# Fitting an antibody Fv to a charged site on a DUF211 protein

This site poses an awkward chemical problem: small hydrophobic patches lie among acidic and basic side chains, next to a loop with exposed backbone. A binder has to cover the patches without stranding polar groups away from water. The target was a DUF211 domain-containing protein from Thermofilaceae. All structures and binding effects here came from computation rather than experiment.

Target: MSARITRLLIDALKPRDVSVVEIARTLINLDSVARVEINVAEVDVKTETLKISLEGSHLDIREIEAALEKYATVIRSIDFVAAEK

Starting Fv: VH: DVQLQESGPSLVKPSQTLSLTCSVTGDSITSGRWSWIRKFPGNRLEYMGYVDYGGFTYYNPSLKSRISITRDTSKNQYYLDLNSVTTEDTATYYCANSNRAYWGQGTLVTVSA VL: DIVLTQSPATLSVTPGNSVSLSCRASQSVGILLHWYQQKSHESPRLLIKYADTLLSGIPSRFRGRGRGTRFRLSINSVETEDFGMYFCQQVLEQPRTFGGGTKLEIK

The predicted pose of the binder on its target:
Amino acid sequence: MSARITRLLIDALKPRDVSVVEIARTLINLDSVARVEINVAEVDVKTETLKISLEGSHLDIREIEAALEKYATVIRSIDFVAAEK
Amino acid sequence: DVQLQESGPSLVKPSQTLSLTCSVTGDSITSGRWSWIRKFPGNRLEYMGYVDYGGFTYYNPSLKSRISITRDTSKNQYYLDLNSVTTEDTATYYCANSNRAYWGQGTLVTVSA
Amino acid sequence: DIVLTQSPATLSVTPGNSVSLSCRASQSVGILLHWYQQKSHESPRLLIKYADTLLSGIPSRFRGRGRGTRFRLSINSVETEDFGMYFCQQVLEQPRTFGGGTKLEIK
């Protein structure tokens, strides 16, 4: 039985002018994602730091990263990972 | 490992409701996103919609007034209802798990008087 | 909706030769594009996910590349089992959309 990633917490950096709501909509539309929760942690002159919590059954970081790229939003770290059989 | 199988009538009359069942084995339908996709004559594929982990649904706007996707977790089945069909709904209908790319064998449904 | 345009519509090839199929998106999908093969009387088979990642069990003669709006599927040294339809699918936005397909047939 291969392991599957079911929860992720991602630290990401987005441009100030990008909508957190639009990011959430894009992430929830990914086939592997069942739930998205985004907290804006830090606000700077040009950027905002996001803590993105994701739940699903076979989360794929490549899919998530590609979706965030649409918004010029960069993953800085993966802070939490849960896997299940 | 995971298998999907469509079942239902192969012939439906115009204005009736097309109803199909997808039976899933090898995985629980509560752990994924379960879709319906159809292929028209001429090889055009259309994504119809899904039911997901929590039982929430998505319907392609082109079908939203006519389509319903439901599930029965105790039977590990999910369903397609397409109302008010016309001959333009003649297609091969597939159930699929989009995030793992498992597809059923497909079932041809012909809409004809 | 994101429109995917596949070309050519039909590709005739002698086994042993190599081919390249094109898929163009009406707007950027990053790498969120999949390739399917469908042979007669079969369901679609996922070959490549995320533009370039072969699924387990897919022969290495298949290769995907591309990013943004332009994608290609290459088959090096086509074998007789490869004839059939090939579809691209974008998986960035709902509704998911497919290309019109390329038929790969024996010359």
């Amino acid at each position: 039985m291969s392991a599957r990633i079911t929860r992720l917490l991602i630290d990401a950096l987005k441009p100030r002018d990008v909508s957190v709501v639009e990011i959430a909509r894009t992430l929830i539309n990914l086939d592997s994602v069942a739930r998205v929760e985004i907290n804006v942690a830090e606000v700077d002159v040009k950027t905002e730091t996001l803590k993105i919590s994701l739940e699903g059954s076979h989360l794929d970081i490549r899919e998530i990263e590609a979706a965030l790229e649409k918004y010029a939003t960069v993953i800085r770290s993966i802070d939490f990972v849960a896997a299940e059989k | 490992d995971v298998q999907l199988q469509e079942s239902g009538p192969s012939l439906v009359k115009p204005s009736q409701t097309l109803s199909l069942t997808c039976s899933v084995t090898g995985d629980s339908i509560t752990s994924g996103r379960w879709s319906w996709i159809r292929k028209f004559p001429g090889n055009r594929l259309e994504y119809m919609g899904y039911v997901d982990y929590g039982g929430f649904t998505y319907y392609n706007p082109s079908l939203k007034s006519r389509i319903s996707i439901t599930r029965d977790t105790s039977k590990n089945q999910y369903y397609l209802d397409l109302n008010s069909v016309t001959t333009e709904d003649t297609a091969t209908y597939y159930c699929a798990n989009s995030n793992r790319a498992y597809w059923g064998q497909g079932t041809l449904v012909t809409v004809s008087a | 909706d994101i429109v995917l345009t596949q070309s050519p519509a039909t590709l005739s090839v002698t086994p042993g030769n190599s081919v390249s199929l094109s898929c163009r998106a009406s707007q950027s999908v990053g790498i969120l594009l999949h390739w399917y093969q469908q042979k007669s009387h079969e369901s679609p088979r996922l070959l490549i996910k995320y533009a370039d990642t072969l699924l387990s069990g897919i022969p290495s003669r298949f290769r995907g590349r591309g990013r943004g709006t332009r994608f290609r599927l290459s088959i090096n040294s086509v074998e007789t089992e490869d004839f059939g339809m090939y579809f691209c699918q974008q998986v960035l936005e709902q509704p998911r959309t497919f290309g019109g397909g390329t038929k790969l047939e024996i010359k």

Numbering runs sequentially along each chain. Binder residues carry VH or VL, and all others are the target's.

Initially, VH R33 and VL R96 engaged D31 and the nearby backbone, while the VL loops lay along the helix spanning R62 to K70. Each mutant was built on the best design so far, and only improvements were carried forward.

## 1. VH Y53->E

After VH Y53->E in CDR-H2, the binder was predicted to bind about as before. The tyrosine had hydrogen-bonded to the D31 backbone and rested against A34, whereas glutamate only grazed A34 and S57. Those tyrosine contacts therefore seemed dispensable, at least with a polar replacement.

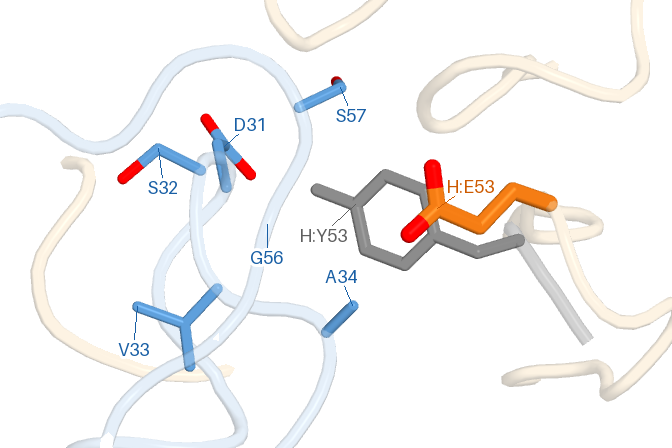
VH Y53->E near D31, A34 and S57, with the old side chain gray, the new one orange and target residues blue. Throughout, dashed lines are the polar contacts of just the one model drawn; the text goes by what most predictions agree on, which may be fewer bonds.

## 2. VL I31->E

The CDR-L1 mutant VL I31->E was classed as affinity-reducing in the prediction. Isoleucine had packed against A66, but the mutant could not be placed reliably. An alanine methyl offers a carboxylate nothing in exchange for lost water, which may have been the problem.

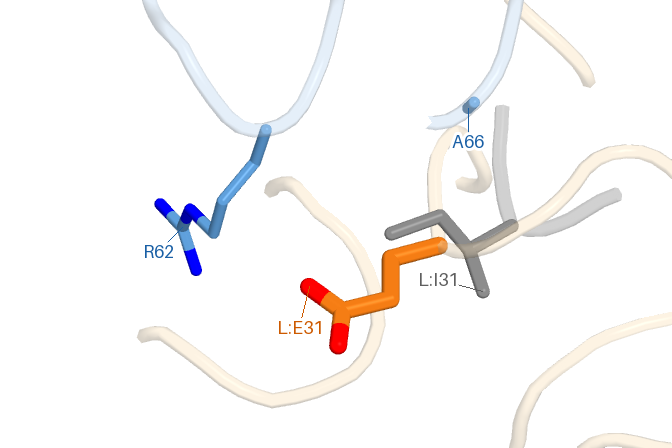
VL I31->E beside R62 and A66.

## 3. VH Y53->L

Against the best design so far, VH Y53->L was predicted to be weaker. No dependable pose replaced the tyrosine's contacts with D31 and A34. Since glutamate had been tolerated, this position perhaps preferred a side chain with a polar tip.

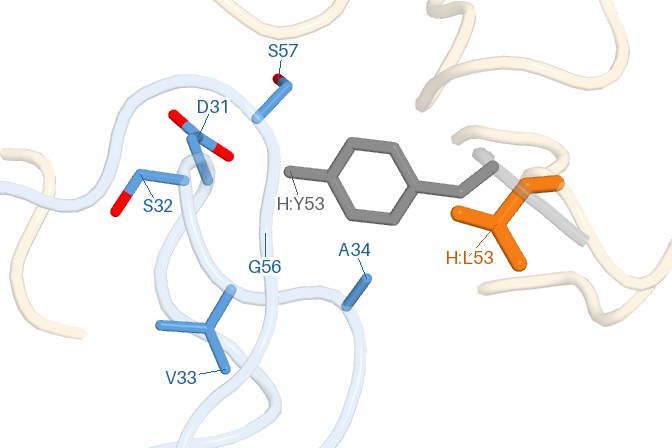
VH Y53->L near D31, S32 and A34.

## 4. VL T53->Q

With VL T53->Q in CDR-L2, the binder was predicted to bind more loosely. Threonine had hydrogen-bonded to R62, and the mutant's binding geometry was uncertain. Glutamine can also accept hydrogen bonds, but its longer, floppier side chain may have fitted the spacing poorly.

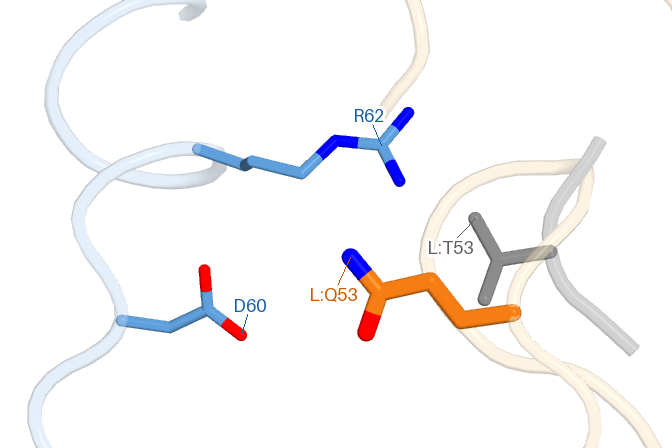
VL T53->Q beside D60 and R62.

## 5. VL I31->W and VL T53->Y

The mutant combining VL I31->W and VL T53->Y was predicted to be strongly affinity-reducing. Large aromatics replaced the compact residues touching A66 and R62, and no convincing pose emerged. Crowding against the helix was plausible, though neither substitution could be blamed individually.

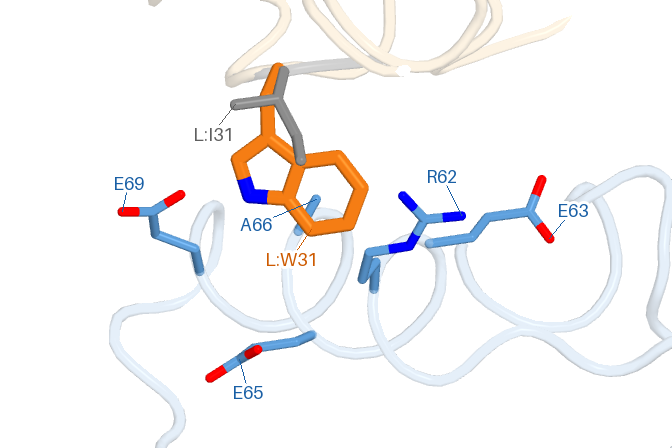
VL I31->W laid onto the earlier design's pose, near R62, A66 and E69.

## 6. VL V91->T

Compared with the best design so far, VL V91->T in CDR-L3 came out stronger in the prediction and was kept. Threonine resembles valine with a hydroxyl replacing one methyl, and both merely brushed L30 and D31. Elsewhere, VL Y50 gained a hydrogen bond to D60, while VL L32 lost its packing against A67. The benefit may have been indirect, as the local contacts did not explain it.

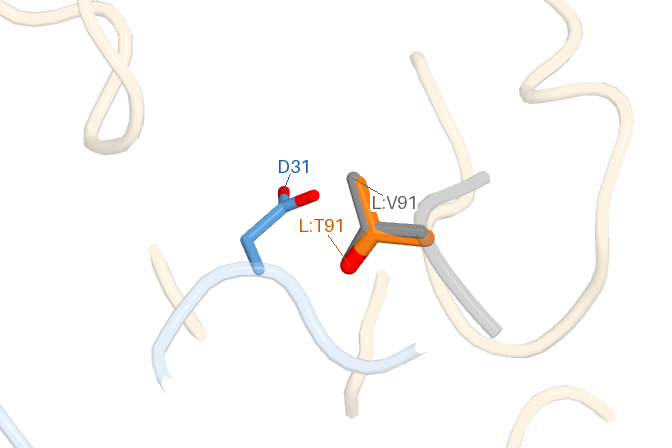
VL V91->T near D31.

## 7. VL L32->H and VL Y50->R

After VL L32->H and VL Y50->R, the binder was expected to bind far more loosely. The CDR-L1 leucine had covered E63 and A66, while the CDR-L2 tyrosine had lain across D60, R62 and E63 and hydrogen-bonded to D60. The mutant had no trustworthy pose. Arginine might look attractive near two acids, but R62 sits there too, and the pair probably disrupted a fitted packing surface.

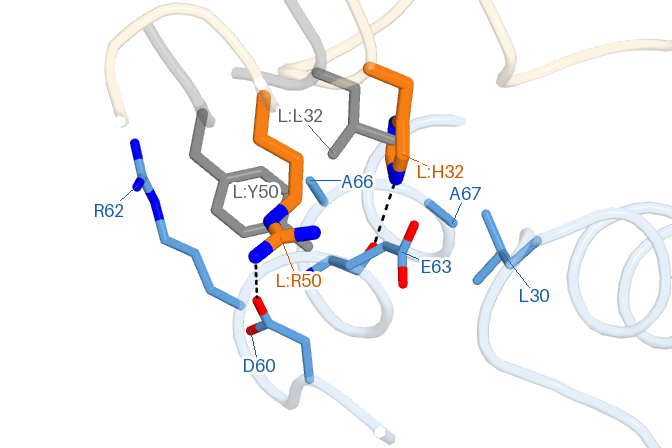
VL L32->H and VL Y50->R facing D60, R62, E63 and A66.

## 8. VH Y53->R and VL L92->M

Pairing VH Y53->R with VL L92->M in CDR-L3 gave a mutant classed as sharply affinity-reducing in the model. Arginine still packed against A34 and methionine against A67, just as their predecessors had. The contacts left the drop unexplained, and the two effects could not be separated.

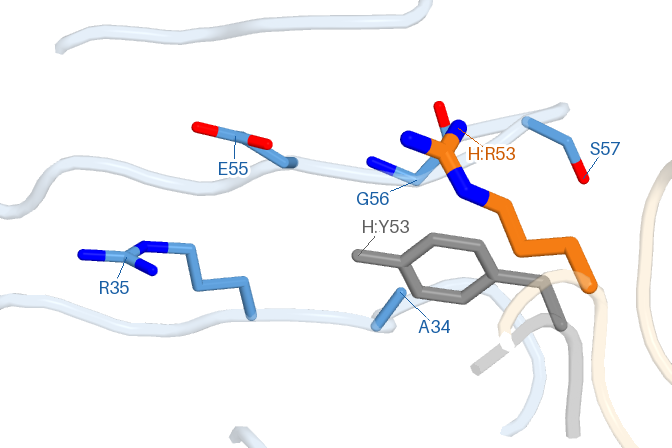
VH Y53->R near A34, R35 and E55.

## 9. VL G30->V

Relative to the best design so far, VL G30->V in CDR-L1 was predicted to be much stronger and was carried forward. Glycine had made no lasting contact, whereas valine packed against A66 and E69. A small branched side chain apparently filled unused space along the helix. This seemed to outweigh losing the VH R33 hydrogen bond to the V33 backbone and the VL Q94 contact with N29.

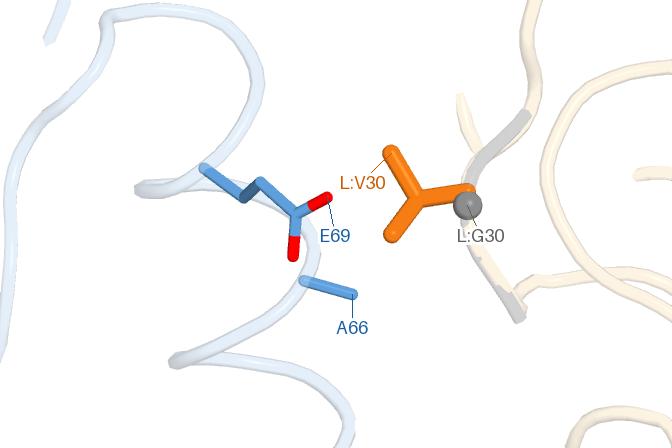
VL G30->V beside A66 and E69.

## 10. VL L92->I

Following VL L92->I, the binder was computed to bind much as before. Leucine had by then covered both A67 and K70. Isoleucine retained only K70, and VL V30 lost contact with E69. Either isomer seemed to supply enough hydrocarbon for this spot.

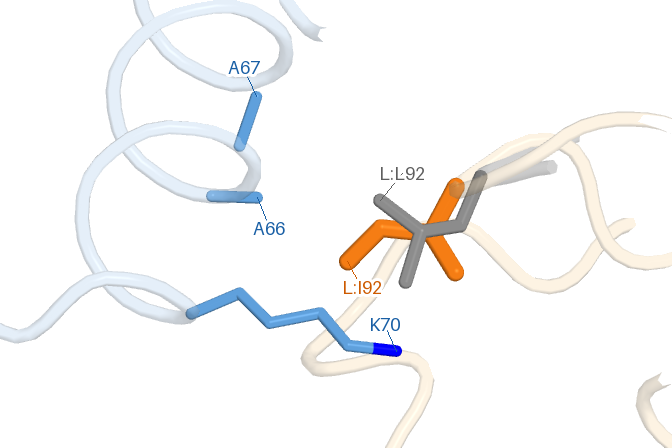
VL L92->I near A66, A67 and K70.

## 11. VH S31->R and VL Q94->R

The mutant carrying VH S31->R in CDR-H1 and VL Q94->R in CDR-L3 was computed to be affinity-reducing. VH R31 lost the serine's backbone hydrogen bond to S57 and brought positive charge near R4. VL R94 packed against and hydrogen-bonded to N29, which glutamine had only skimmed.

Elsewhere, VH G32 bonded to S57 and VH R33 regained the V33 backbone. However, VH R33 lost its D31 salt bridge, and VH Y53 lost its bonds to the D31 and S32 backbone. The rearrangement was apparently a poor trade, with neither substitution isolated as the cause.

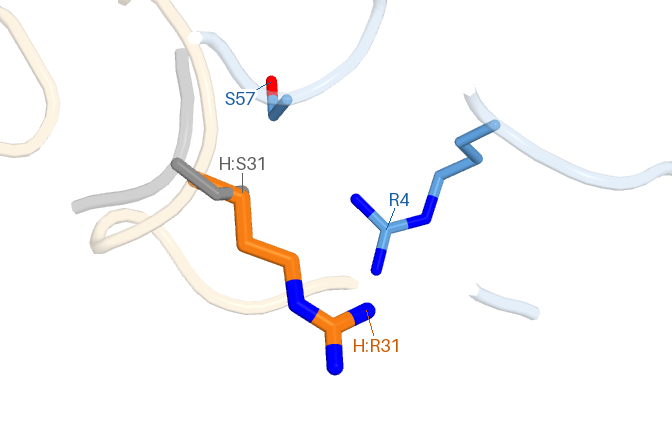
VH S31->R near R4 and S57.

## 12. VL L55->M

Against the best design so far, VL L55->M in CDR-L2 was predicted to be equivalent. Neither side chain touched the target consistently, so exchanging similar hydrophobic residues presumably changed little.

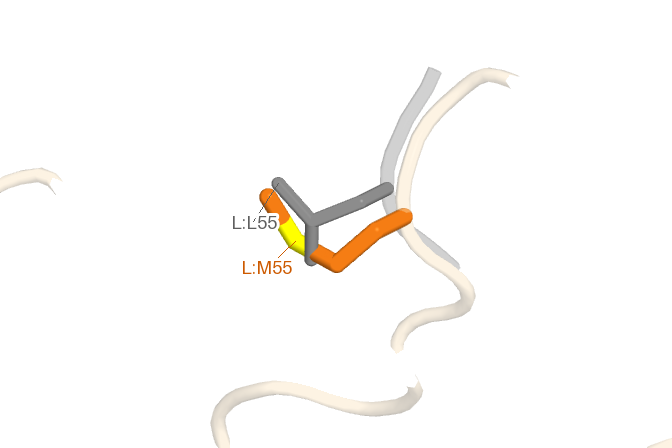
VL L55->M, with no target residue close enough to be drawn.

## 13. VH G32->D and VL E93->Q

After VH G32->D in CDR-H1 and VL E93->Q in CDR-L3, the binder was expected to hold on about as well as before. Glycine had grazed S57, and aspartate just reached D31 and H58 as well. Glutamine gave up the salt bridge to K70, and VH S98 lost contact with D31. The bridge may have been worth little, as is common near water, although the two substitutions could have offset each other.

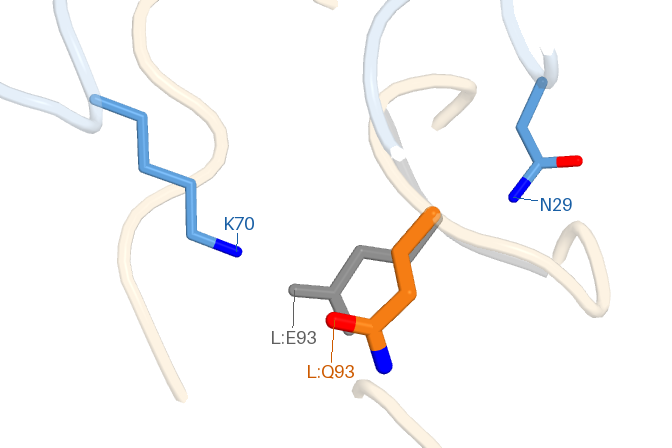
VL E93->Q near N29 and K70.

## 14. VH R33->Y

The CDR-H1 mutant VH R33->Y was classed as heavily affinity-reducing in the prediction. Arginine had hydrogen-bonded to the backbone of I28, N29 and L30 and formed a salt bridge with D31. Tyrosine only packed against and hydrogen-bonded to D31.

VH S31 and VH Y53 also lost their hydrogen bonds, while VL D52 paired with R62 and VL Q94 touched N29 again. Carbonyls at the end of a helix welcome a cation with several hydrogen-bond donors, and a neutral phenol was probably a poor substitute.

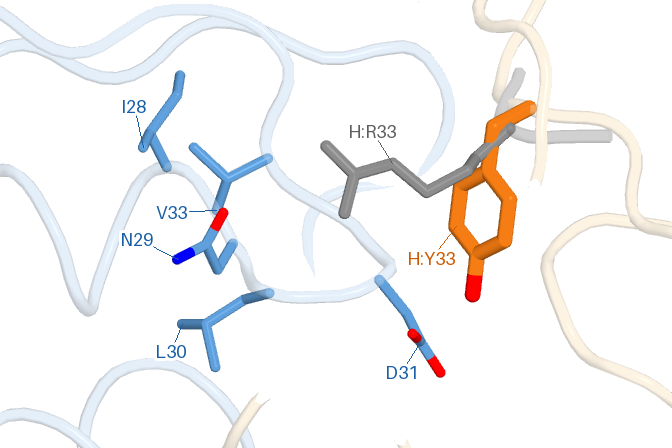
VH R33->Y facing I28, N29, L30 and D31.

## 15. VL Y50->W

Versus the best design so far, VL Y50->W was modelled as weaker. Tyrosine had spanned D60, R62 and E63, while tryptophan lost the R62 contact. A new salt bridge from VL D52 to R62 did not appear to compensate, suggesting that ring shape mattered more than added area.

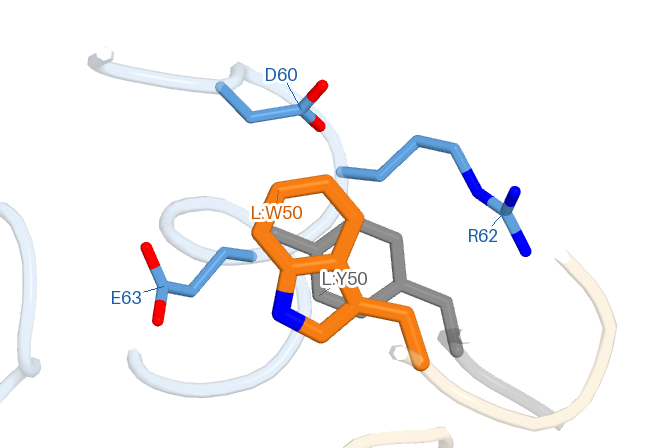
VL Y50->W against D60, R62 and E63.

## 16. VH S31->R and VH R33->K

With VH S31->R and VH R33->K, the binder was predicted to bind tighter, and both were kept. Lysine gave up arginine's contacts with D31 and the N29 backbone, but hydrogen-bonded to the backbone of I28, L30 and V33. VH R31 again lost the S57 bond and approached R4. VH Y50 gained a hydrogen bond to N29 and VL Q94 packed against it, while VH Y53 lost its backbone bonds.

The compact ammonium group may have suited the carbonyl cluster. Still, VH S31->R had also appeared in a mutant predicted to be weaker, and neither substitution was tested alone.

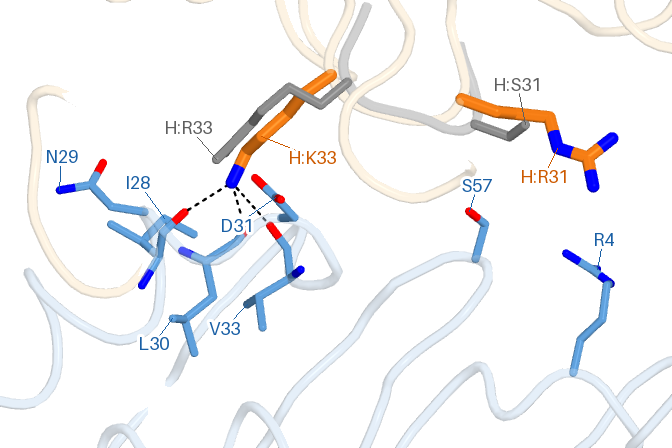
VH R33->K and VH S31->R near I28, L30, V33 and R4.

## What this target wants from a binder

The best design overall combined VL V91->T, VL G30->V, VH S31->R and VH R33->K. It was predicted to bind far better than the starting Fv, with a confidently modelled interface.

Final Fv: VH: DVQLQESGPSLVKPSQTLSLTCSVTGDSITRGKWSWIRKFPGNRLEYMGYVDYGGFTYYNPSLKSRISITRDTSKNQYYLDLNSVTTEDTATYYCANSNRAYWGQGTLVTVSA VL: DIVLTQSPATLSVTPGNSVSLSCRASQSVVILLHWYQQKSHESPRLLIKYADTLLSGIPSRFRGRGRGTRFRLSINSVETEDFGMYFCQQTLEQPRTFGGGTKLEIK

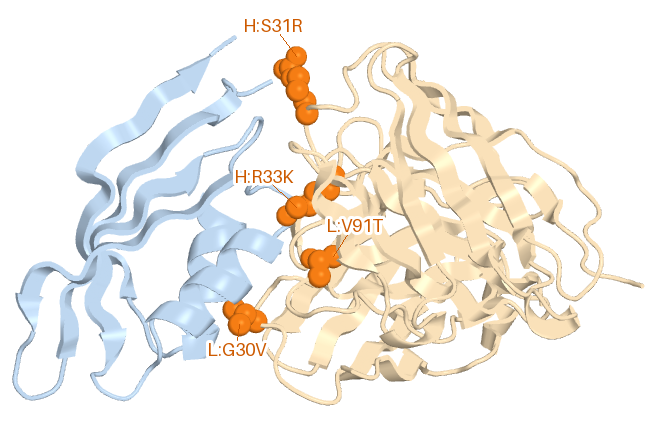
The final complex, with the target pale blue, the binder pale orange and side chains that differ from the start as orange spheres.

The predictions favored a cationic hydrogen-bond donor at VH 33, aimed at the backbone from I28 to V33. Reaching that backbone seemed more important than pairing this residue with D31, whose charge VL R96 still met.

Along the R62 to K70 helix, they favored modest aliphatic side chains: valine at VL 30, which gave the largest predicted gain, and leucine or isoleucine at VL 92. VL I31 and VL L32 were best left alone. Tyrosine at VL 50 and threonine at VL 53 suited the patch around R62, and threonine was preferred at VL 91 for less obvious reasons.

The predictions argued against tyrosine at VH 33, leucine at VH 53, an acid at VL 31, and bulkier replacements at VL 50 or VL 53. Extra contacts or salt bridges alone were unreliable guides, and shape and backbone hydrogen bonding appeared to count for more.